The site on this target posed a mixed chemical problem. Its centre was greasy, with Leu63, Ala64, Met83, Ala90 and Phe91 offering surface that would favor burial against nonpolar side chains. Its rim was charged: Arg67 on one side, Asp82 on another, and Glu87 and Glu94 along a helix. Gly60 and Ala61 added a nearly bare stretch of backbone. A binder had to cover the grease without setting the wrong charge or bulk against the edges.

The target was a response regulatory domain-containing protein from a Verrucomicrobiota bacterium. Every structure and every binding outcome described here was computed; none was measured in a laboratory.

Target sequence: MQVLNSSLNHREESGAQASPLGVSADHSVWLLDDDASMLKALGRLLVSAGFNVEKFNHPGAFLARLRQVKCRVAVLDVWMPDMNGLEVQAFLGEVSPKTRIIFISGRDEPSVRQTALDAGAFGFLAKPFEDEVLIQSVRQALDGHSRISKTA

The starting binder was a small helical protein. Its first two helices set Leu2, Phe3, Phe6, Phe7 and Phe11 along the target's helix from Leu86 to Val95. Its last helix placed Phe80 on Leu63, Met83 and Phe91, Ile84 on Leu63 and Ala64, and Tyr83 and Glu87 on Gly60. Glu91 lay on Ala61, and Glu85 formed a salt bridge with the target's Arg67.

Starting binder sequence: SLFEAFFGFSFEELEELIEAIEDNPDERAEFEEELEKARGQSTEELREEFNKLVEELKAARASGDEKRMKKARRRFARFFLVYIEVEAEREAQQ

Modelled complex:
Amino acid sequence: MQVLNSSLNHREESGAQASPLGVSADHSVWLLDDDASMLKALGRLLVSAGFNVEKFNHPGAFLARLRQVKCRVAVLDVWMPDMNGLEVQAFLGEVSPKTRIIFISGRDEPSVRQTALDAGAFGFLAKPFEDEVLIQSVRQALDGHSRISKTA
Amino acid sequence: SLFEAFFGFSFEELEELIEAIEDNPDERAEFEEELEKARGQSTEELREEFNKLVEELKAARASGDEKRMKKARRRFARFFLVYIEVEAEREAQQ
């Protein structure tokens, strides 16, 4: 059921052949982290929990992909050297405002956390966090529930 | 907007730049030259250029000089487009 990975940004070609959107888009999660080991570990975790995962090692590739495919849930590392996660959030607010964002941060600075949440982030997880907390946050973001009121 | 707070220009200004590149052969040629230069740069070199443009944008904003600010915003927005394109190309060539 989760095999239609190319039809998320499906344009109506003449109205008669549109594929249903709800297969890969409903369970697809985009990960953005410049640390390849973390990206691999988090990707495996989320796949094992039943999500389709697209992984991005650079913000540019992430943003370029948005021109082709709709992102419903994004898990973003905050601290990246070229463009930090908050800057990616700002871009998403313009080009994909319905994307739900869960931040992961190795440095839990209250002002950064507050800025992200005030801008509409769905969640903010300071490392270290339990695997189940991330899984539940992603599941809730895909299901359309309200923002997670408390994370640790 | 949050975009304008972080980047110092509106998203509409970025869209206008894209349209100019698409519609104006001179603008397109300049963009292609910048793109080719960036393709030859390492990730570290691109980061250094990004940081220089951010610092100039901050300095221009602090100066209150409208002409300097306009130039800084355009240079930053243009480099941002180049950066996104190069990174998309590198991702596709894995």

## Variant 1: positions 7, 47, 84 and 91

This variant carried methionine in place of Phe7, tryptophan in place of Arg47, leucine in place of Ile84 and aspartate in place of Glu91. Its affinity for the target was estimated to be much lower than that of the parent, which was still the starting design. In the parent, Phe7 rested on the target's Glu87, Ile84 on Leu63 and Ala64, and Glu91 on Ala61, while Arg47 only grazed Asp82. The model of the variant gave no trustworthy placement, so its new contacts could not be read. The changes came together, and no single one could be blamed. The parent stayed.

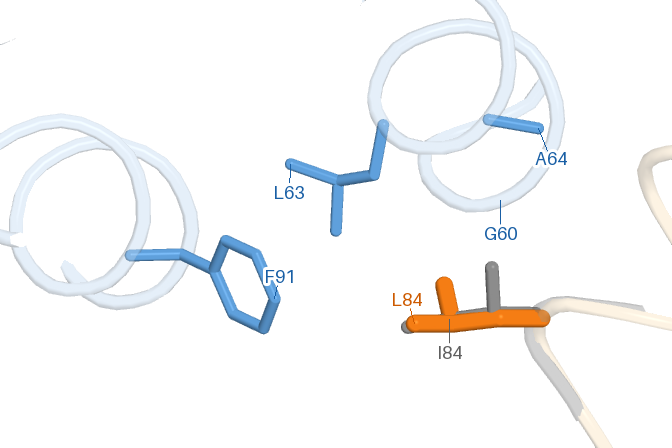
Leucine in place of the binder's Ile84, laid onto the earlier design's pose, with the old side chain gray, the new one orange and target residues Gly60, Leu63, Ala64 and Phe91 blue. The close-ups each come from a single predicted structure, whose polar contacts are dashed; the text goes by what most predictions agree on, which may be fewer bonds.

## Variant 2: positions 6 and 50

Glutamate in place of Phe6, together with leucine in place of Phe50, was predicted to disfavor binding strongly. The parent's Phe6 had covered the target's Leu86 and Glu87, and its Phe50 had made only slight contact with Asp82. The variant's position on the target could not be modelled reliably. A likely contributor was charge: glutamate would have brought a negative group towards the target's own Glu87. The leucine change was not tested apart from it, so its share remained unknown. The parent stayed.

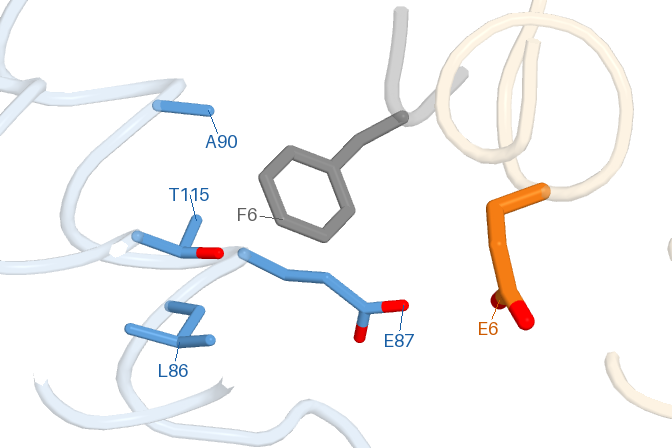
Glutamate in place of the binder's Phe6, laid onto the earlier design's pose, with target residues Leu86, Glu87, Ala90 and Thr115.

## Variant 3: positions 31 and 91

Here tyrosine stood in place of Phe31 and glutamine in place of Glu91. What the pair did to this binder, by prediction, was raise its affinity. Position 31 had no lasting contact with the target before or after. Glu91 had rested on the target's Ala61; Gln91 touched Ala61 and Phe56 only lightly. The contacts therefore did not account for the gain. Removing a negative charge beside a nonpolar pair may have helped, but the two changes were not separated. Both were carried forward into a new parent.

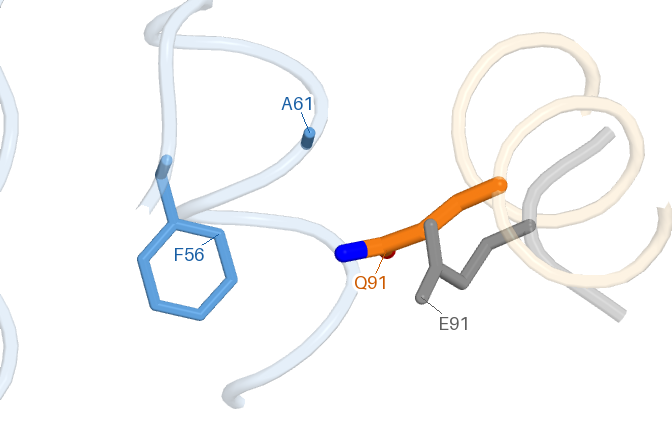
Glutamine in place of the binder's Glu91, the old binder laid onto the new pose, with target residues Phe56 and Ala61.

## Variant 4: position 51

Carrying leucine in place of Asn51 as its only change, the binder was probably weaker than the parent. Asn51 had brushed the target's Asp82, and Leu51 lost even that. The whole pose moved: Phe6 reached Ala90, Glu87 reached His58, and the side chain of Gln91 hydrogen-bonded to the backbone of Lys55, while Leu2 let go of Gln89. On contacts alone this looked no poorer, so they did not explain the result. One possibility was that a nonpolar side chain gained little beside a charged aspartate. The parent stayed.

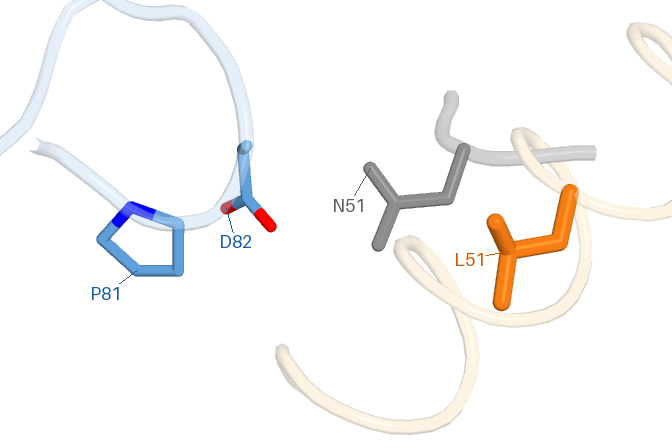
Leucine in place of the binder's Asn51, with target residues Pro81 and Asp82.

## Variant 5: positions 6 and 80

Changes: glutamate in place of Phe6, and tyrosine in place of Phe80. Predicted outcome: a large loss of affinity. The parent's Phe80 sat in the greasy centre, against the target's Leu63, Met83 and Phe91, while Phe6 lay on Leu86 and Glu87. No dependable pose emerged for the variant. Tyrosine kept the aromatic ring at position 80 but added a polar hydroxyl, which may have suited such nonpolar surroundings poorly. Glutamate at position 6 had now appeared in two strongly weakened variants, each time with a partner. The parent stayed.

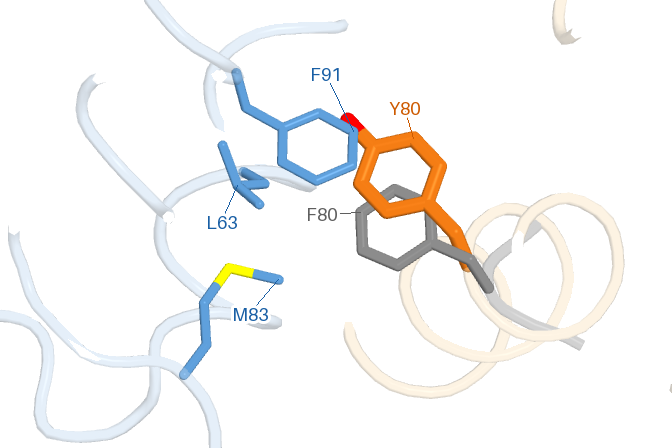
Tyrosine in place of the binder's Phe80, laid onto the earlier design's pose, with target residues Leu63, Met83 and Phe91.

## Variant 6: positions 3, 7, 28 and 87

This variant had aspartate in place of Phe3, threonine in place of Phe7, lysine in place of Arg28 and phenylalanine in place of Glu87. Its affinity was estimated to be far lower than the parent's. Phe3 had covered Ala90, Phe91 and Glu94 of the target, Phe7 had covered Glu87 and Phe91, and the binder's Glu87 had rested on Gly60. Arg28 had no steady contact to lose. The variant's pose was unresolved. Aspartate at position 3 would have replaced a greasy ring with a negative charge near Glu94, a plausible part of the problem, though not an isolated one. The parent stayed.

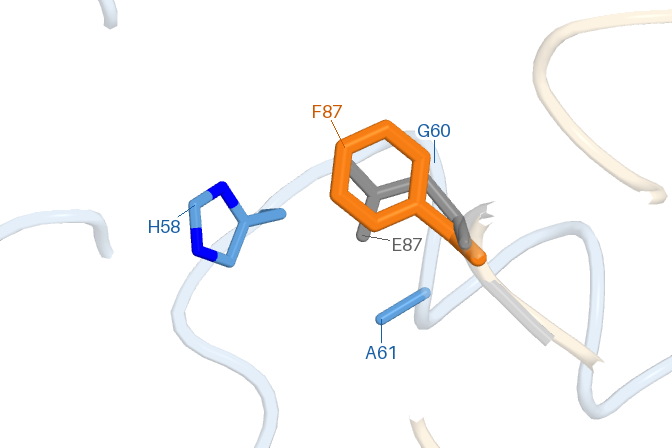
Phenylalanine in place of the binder's Glu87, laid onto the earlier design's pose, with target residues His58, Gly60 and Ala61.

## Variant 7: positions 7 and 32

Valine in place of Phe7, joined by valine in place of Glu32, was expected to disfavor binding by a wide margin. Phe7 had lain across the target's Glu87 and Phe91, whereas Glu32 had no steady contact. The modelling did not fix the variant in a credible position. Valine is nonpolar but much smaller than phenylalanine and has no ring, so it probably covered less of the helix surface. The change at position 32 could not be ruled out as a factor. The parent stayed.

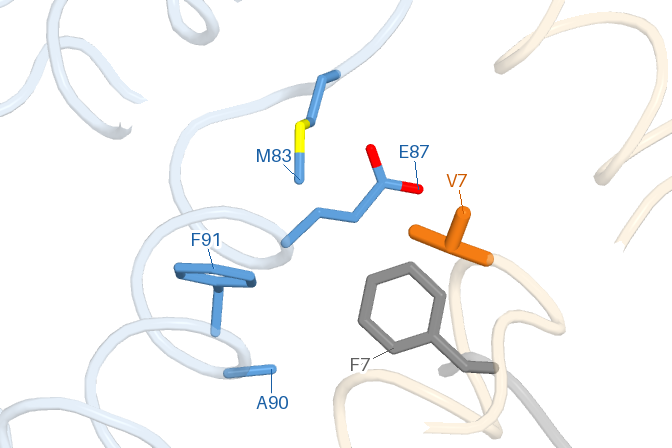
Valine in place of the binder's Phe7, with target residues Met83, Glu87, Ala90 and Phe91.

## Variant 8: positions 3, 11, 32 and 80

The changes were tyrosine in place of Phe3, tryptophan in place of Phe11, glutamine in place of Glu32 and serine in place of Phe80. Together, according to the prediction, they lowered affinity sharply. In the parent, Phe3 and Phe11 shared the target's Phe91 and Glu94, and Phe11 also reached Val95. Phe80 filled the space by Leu63, Met83 and Phe91. The variant had no well-defined pose. Serine is small and polar, so the likeliest single cost was the lost cover at position 80, but the combination hid each change's share. The parent stayed.

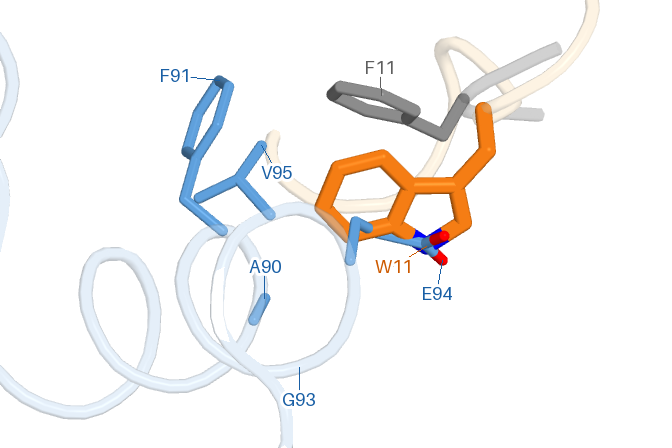
Tryptophan in place of the binder's Phe11, laid onto the earlier design's pose, with target residues Ala90, Phe91, Gly93, Glu94 and Val95.

## Variant 9: positions 47 and 50

Carrying glutamate in place of Arg47 and valine in place of Phe50, the binder was probably a much weaker one than the parent. Arg47 had formed a salt bridge with the target's Asp82 and a hydrogen bond with His58, and Phe50 had rested on Met83. The variant's arrangement stayed uncertain. Glutamate could not keep the salt bridge, since it carries the same charge as Asp82, and this may have contributed. Valine's effect was not separated from it. The parent stayed.

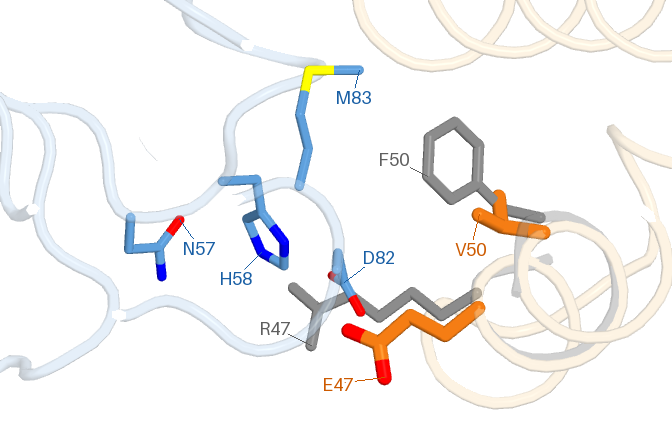
Glutamate in place of the binder's Arg47 and valine in place of Phe50, laid onto the earlier design's pose, with target residues Asn57, His58, Asp82 and Met83.

## Variant 10: positions 50 and 91

Changes: lysine in place of Phe50, and phenylalanine in place of Gln91. Predicted outcome: affinity about the same. Lys50 gave up the contact with the target's Met83 and instead hydrogen-bonded through its side chain to the backbone of Asp82. Phe91 lay more fully on Phe56 and Ala61 than Gln91 had. With a shift in pose, Phe7 gained Met83 and Tyr83 gained a hydrogen bond to Asp82, but Leu2 lost Gln89 and Phe3 lost Ala90. The gains and losses seemed roughly to cancel. The parent stayed.

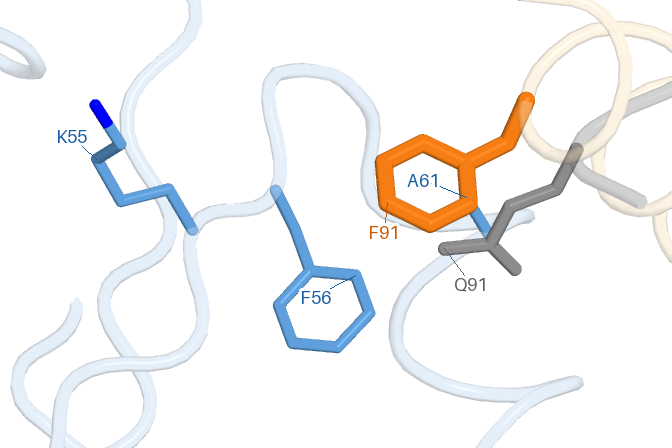
Phenylalanine in place of the binder's Gln91, with target residues Lys55, Phe56 and Ala61.

## Variant 11: positions 3, 6, 11 and 88

This variant held isoleucine in place of Phe3, tyrosine in place of Phe6, asparagine in place of Phe11 and methionine in place of Ala88. Its estimated affinity fell far below that of the parent. The three phenylalanines had together covered the target's helix from Leu86 to Val95, and Ala88 had lightly met Ala64. No believable pose was obtained. Asparagine is polar and lacks a ring, so it was probably a poor substitute at position 11 beside Phe91 and Val95. The other changes may have cost as much. The parent stayed.

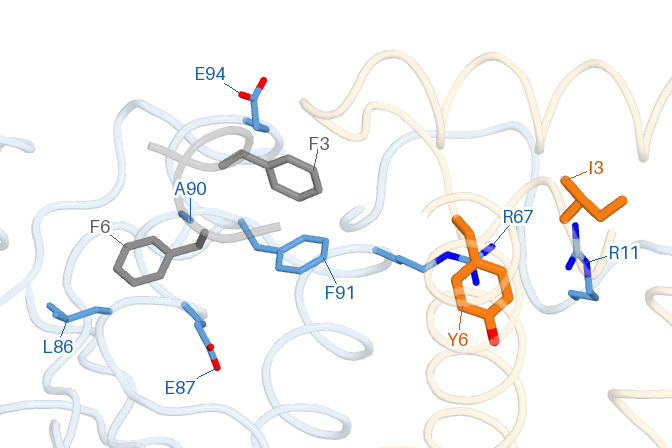
Tyrosine in place of the binder's Phe6 and isoleucine in place of Phe3, laid onto the earlier design's pose, with target residues Arg11, Arg67, Leu86, Glu87, Ala90, Phe91 and Glu94.

## Variant 12: position 83

Tryptophan in place of Tyr83, the only change, was predicted to favor binding strongly. Tyr83 had merely skimmed the target's Asp82. Trp83 spread over His58, Pro59, Gly60, Asp82 and Met83, and the binder settled differently around it. Leu14 reached Phe91, Glu22 formed a salt bridge with Arg67, and Arg47 met Pro81. The larger aromatic surface of tryptophan probably accounted for much of the new contact. Because nothing else was altered, the predicted gain belonged to this change, including the shift it brought. It was carried forward into a new parent.

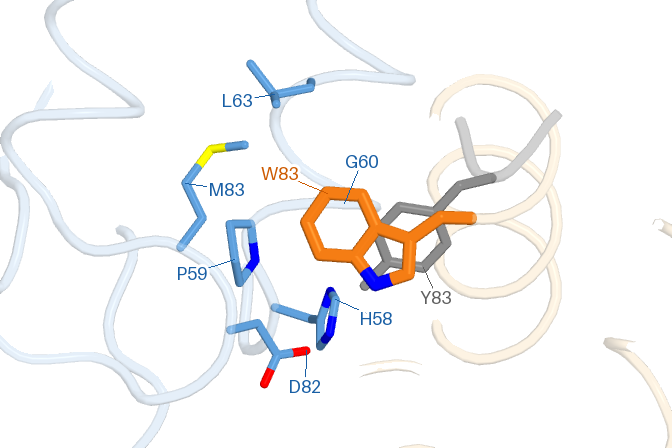
Tryptophan in place of the binder's Tyr83, with target residues His58, Pro59, Gly60, Leu63, Asp82 and Met83.

## Variant 13: positions 47, 50, 84 and 87

Glutamine replaced Arg47, leucine replaced Phe50, valine replaced Ile84 and methionine replaced Glu87. The computed effect on this binder was a large drop in affinity. Most contacts survived in altered form: Gln47 and Leu50 both lay near the target's Asp82, Val84 on Leu63 and Ala64, and Met87 on His58 and Gly60. Two salt bridges were gone, however: Arg47 with Asp82, and Glu22 with Arg67. Uncharged glutamine could not replace the first, which may explain part of the loss. The parent stayed.

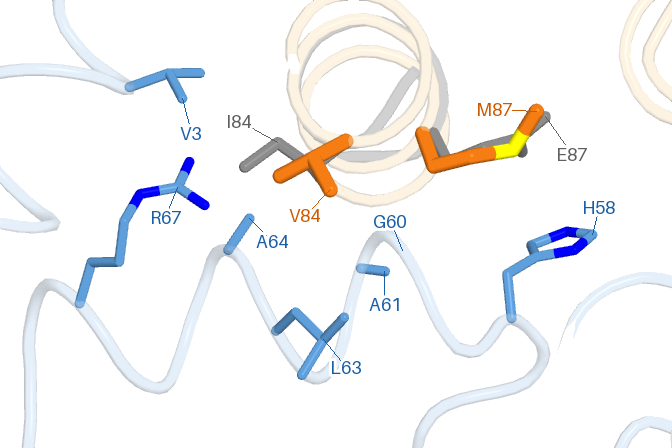
Valine in place of the binder's Ile84 and methionine in place of Glu87, with target residues Val3, His58, Gly60, Ala61, Leu63, Ala64 and Arg67.

## Variant 14: position 91

Carrying tyrosine in place of Gln91 and no other change, the binder was probably far weaker than the parent. The side chain of Gln91 had hydrogen-bonded to the backbone of the target's Lys55 while resting on Phe56 and Ala61. With tyrosine, the pose could no longer be assigned with confidence. Size alone was not a sufficient explanation, because phenylalanine had been tolerated here in an earlier parent, alongside Lys50. The contacts left the cause open. The parent stayed.

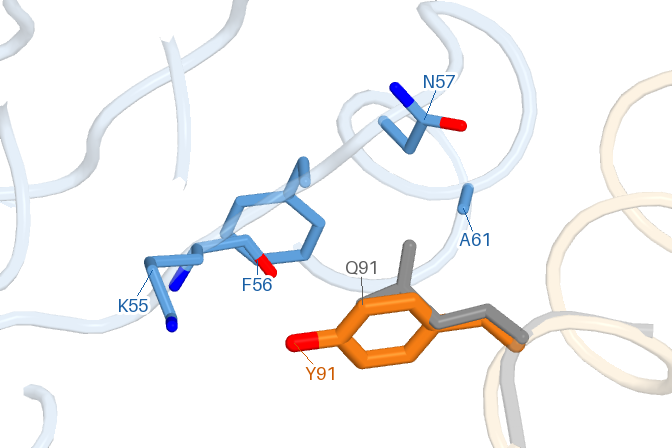
Tyrosine in place of the binder's Gln91, laid onto the earlier design's pose, with target residues Lys55, Phe56, Asn57 and Ala61.

## Variant 15: positions 1, 3, 7 and 47

Changes: arginine in place of Ser1, glutamate in place of Phe3, tyrosine in place of Phe7 and threonine in place of Arg47. Predicted outcome: a large loss of affinity. Phe3 had lain on the target's Phe91 and Glu94, Phe7 on Glu87 and Phe91, and Arg47 had paired with Asp82. Ser1 had hardly met Glu94. The variant could not be placed reliably. Glutamate at position 3 would have set negative charge near Glu94, a likely but unisolated cost. The parent stayed.

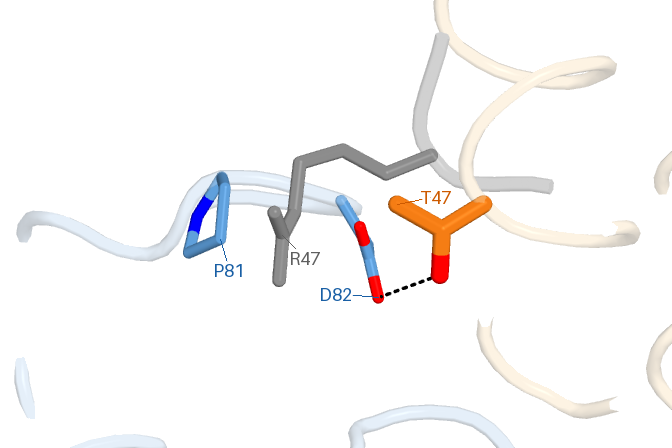
Threonine in place of the binder's Arg47, with target residues Pro81 and Asp82.

## Variant 16: positions 47, 50, 51 and 87

This variant combined aspartate in place of Arg47, tyrosine in place of Phe50, isoleucine in place of Asn51 and alanine in place of Glu87. Its affinity was estimated to be higher than that of the parent. Asp47 gave up the salt bridge and sat near the like-charged Asp82, but it hydrogen-bonded with the target's His58. Tyr50 kept Met83, Ile51 lay on Asp82, and Ala87 met His58, Gly60 and Ala61. Leu14 lost Phe91, and Trp83 lost Pro59. Alanine's small, uncharged side chain probably suited the bare surface at Gly60 and Ala61, though the gain belonged to the set as a whole. All of these changes were carried forward.

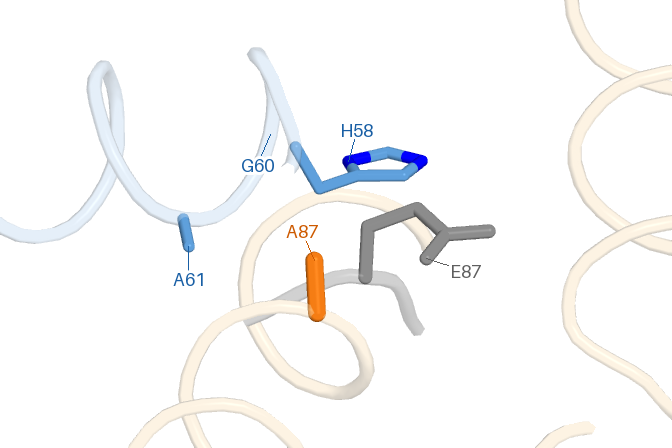
Alanine in place of the binder's Glu87, with target residues His58, Gly60 and Ala61.

## The final design

This last variant was the best overall, and its affinity was predicted to be far higher than that of the starting design.

Final binder sequence: SLFEAFFGFSFEELEELIEAIEDNPDERAEYEEELEKARGQSTEELDEEYIKLVEELKAARASGDEKRMKKARRRFARFFLVWIEVAAERQAQQ

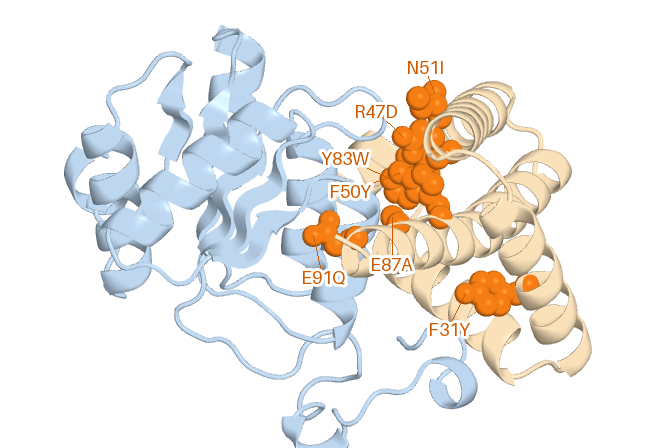
The whole final complex, with the target pale blue, the binder pale orange and the side chains that differ from the start shown as orange spheres.

## What this target wants from a binder

The predictions favor a row of phenylalanines at positions 3, 6, 7 and 11 against the target's helix from Leu86 to Val95, and another at position 80 over Leu63 and Phe91. Every replacement tried at these positions, whether charged, polar, smaller or another aromatic, came with a large predicted loss. Each also came with other changes, so the case for any one position is suggestive rather than proven.

The clearest lesson is at position 83, where tryptophan alone brought a large predicted gain by covering His58, Gly60, Asp82 and Met83. At position 91, glutamine is favored: its side chain can hydrogen-bond to target backbone beside Phe56 and Ala61, and tyrosine alone was strongly disfavored. Isoleucine at position 84 is best kept, since leucine and valine appeared only in weakened combinations.

Around Asp82 the advice is less certain. Aspartate at 47, tyrosine at 50, isoleucine at 51 and alanine at 87 worked as a set, but none was tested alone. Glutamate at 47 failed in other company, and leucine alone at 51 was weaker, so close relatives should not be assumed to be interchangeable. Above all, the predictions advise against placing negative charge at positions 3 or 6, near Glu94 and Glu87, and against trading away the aromatic rings that cover the greasy centre.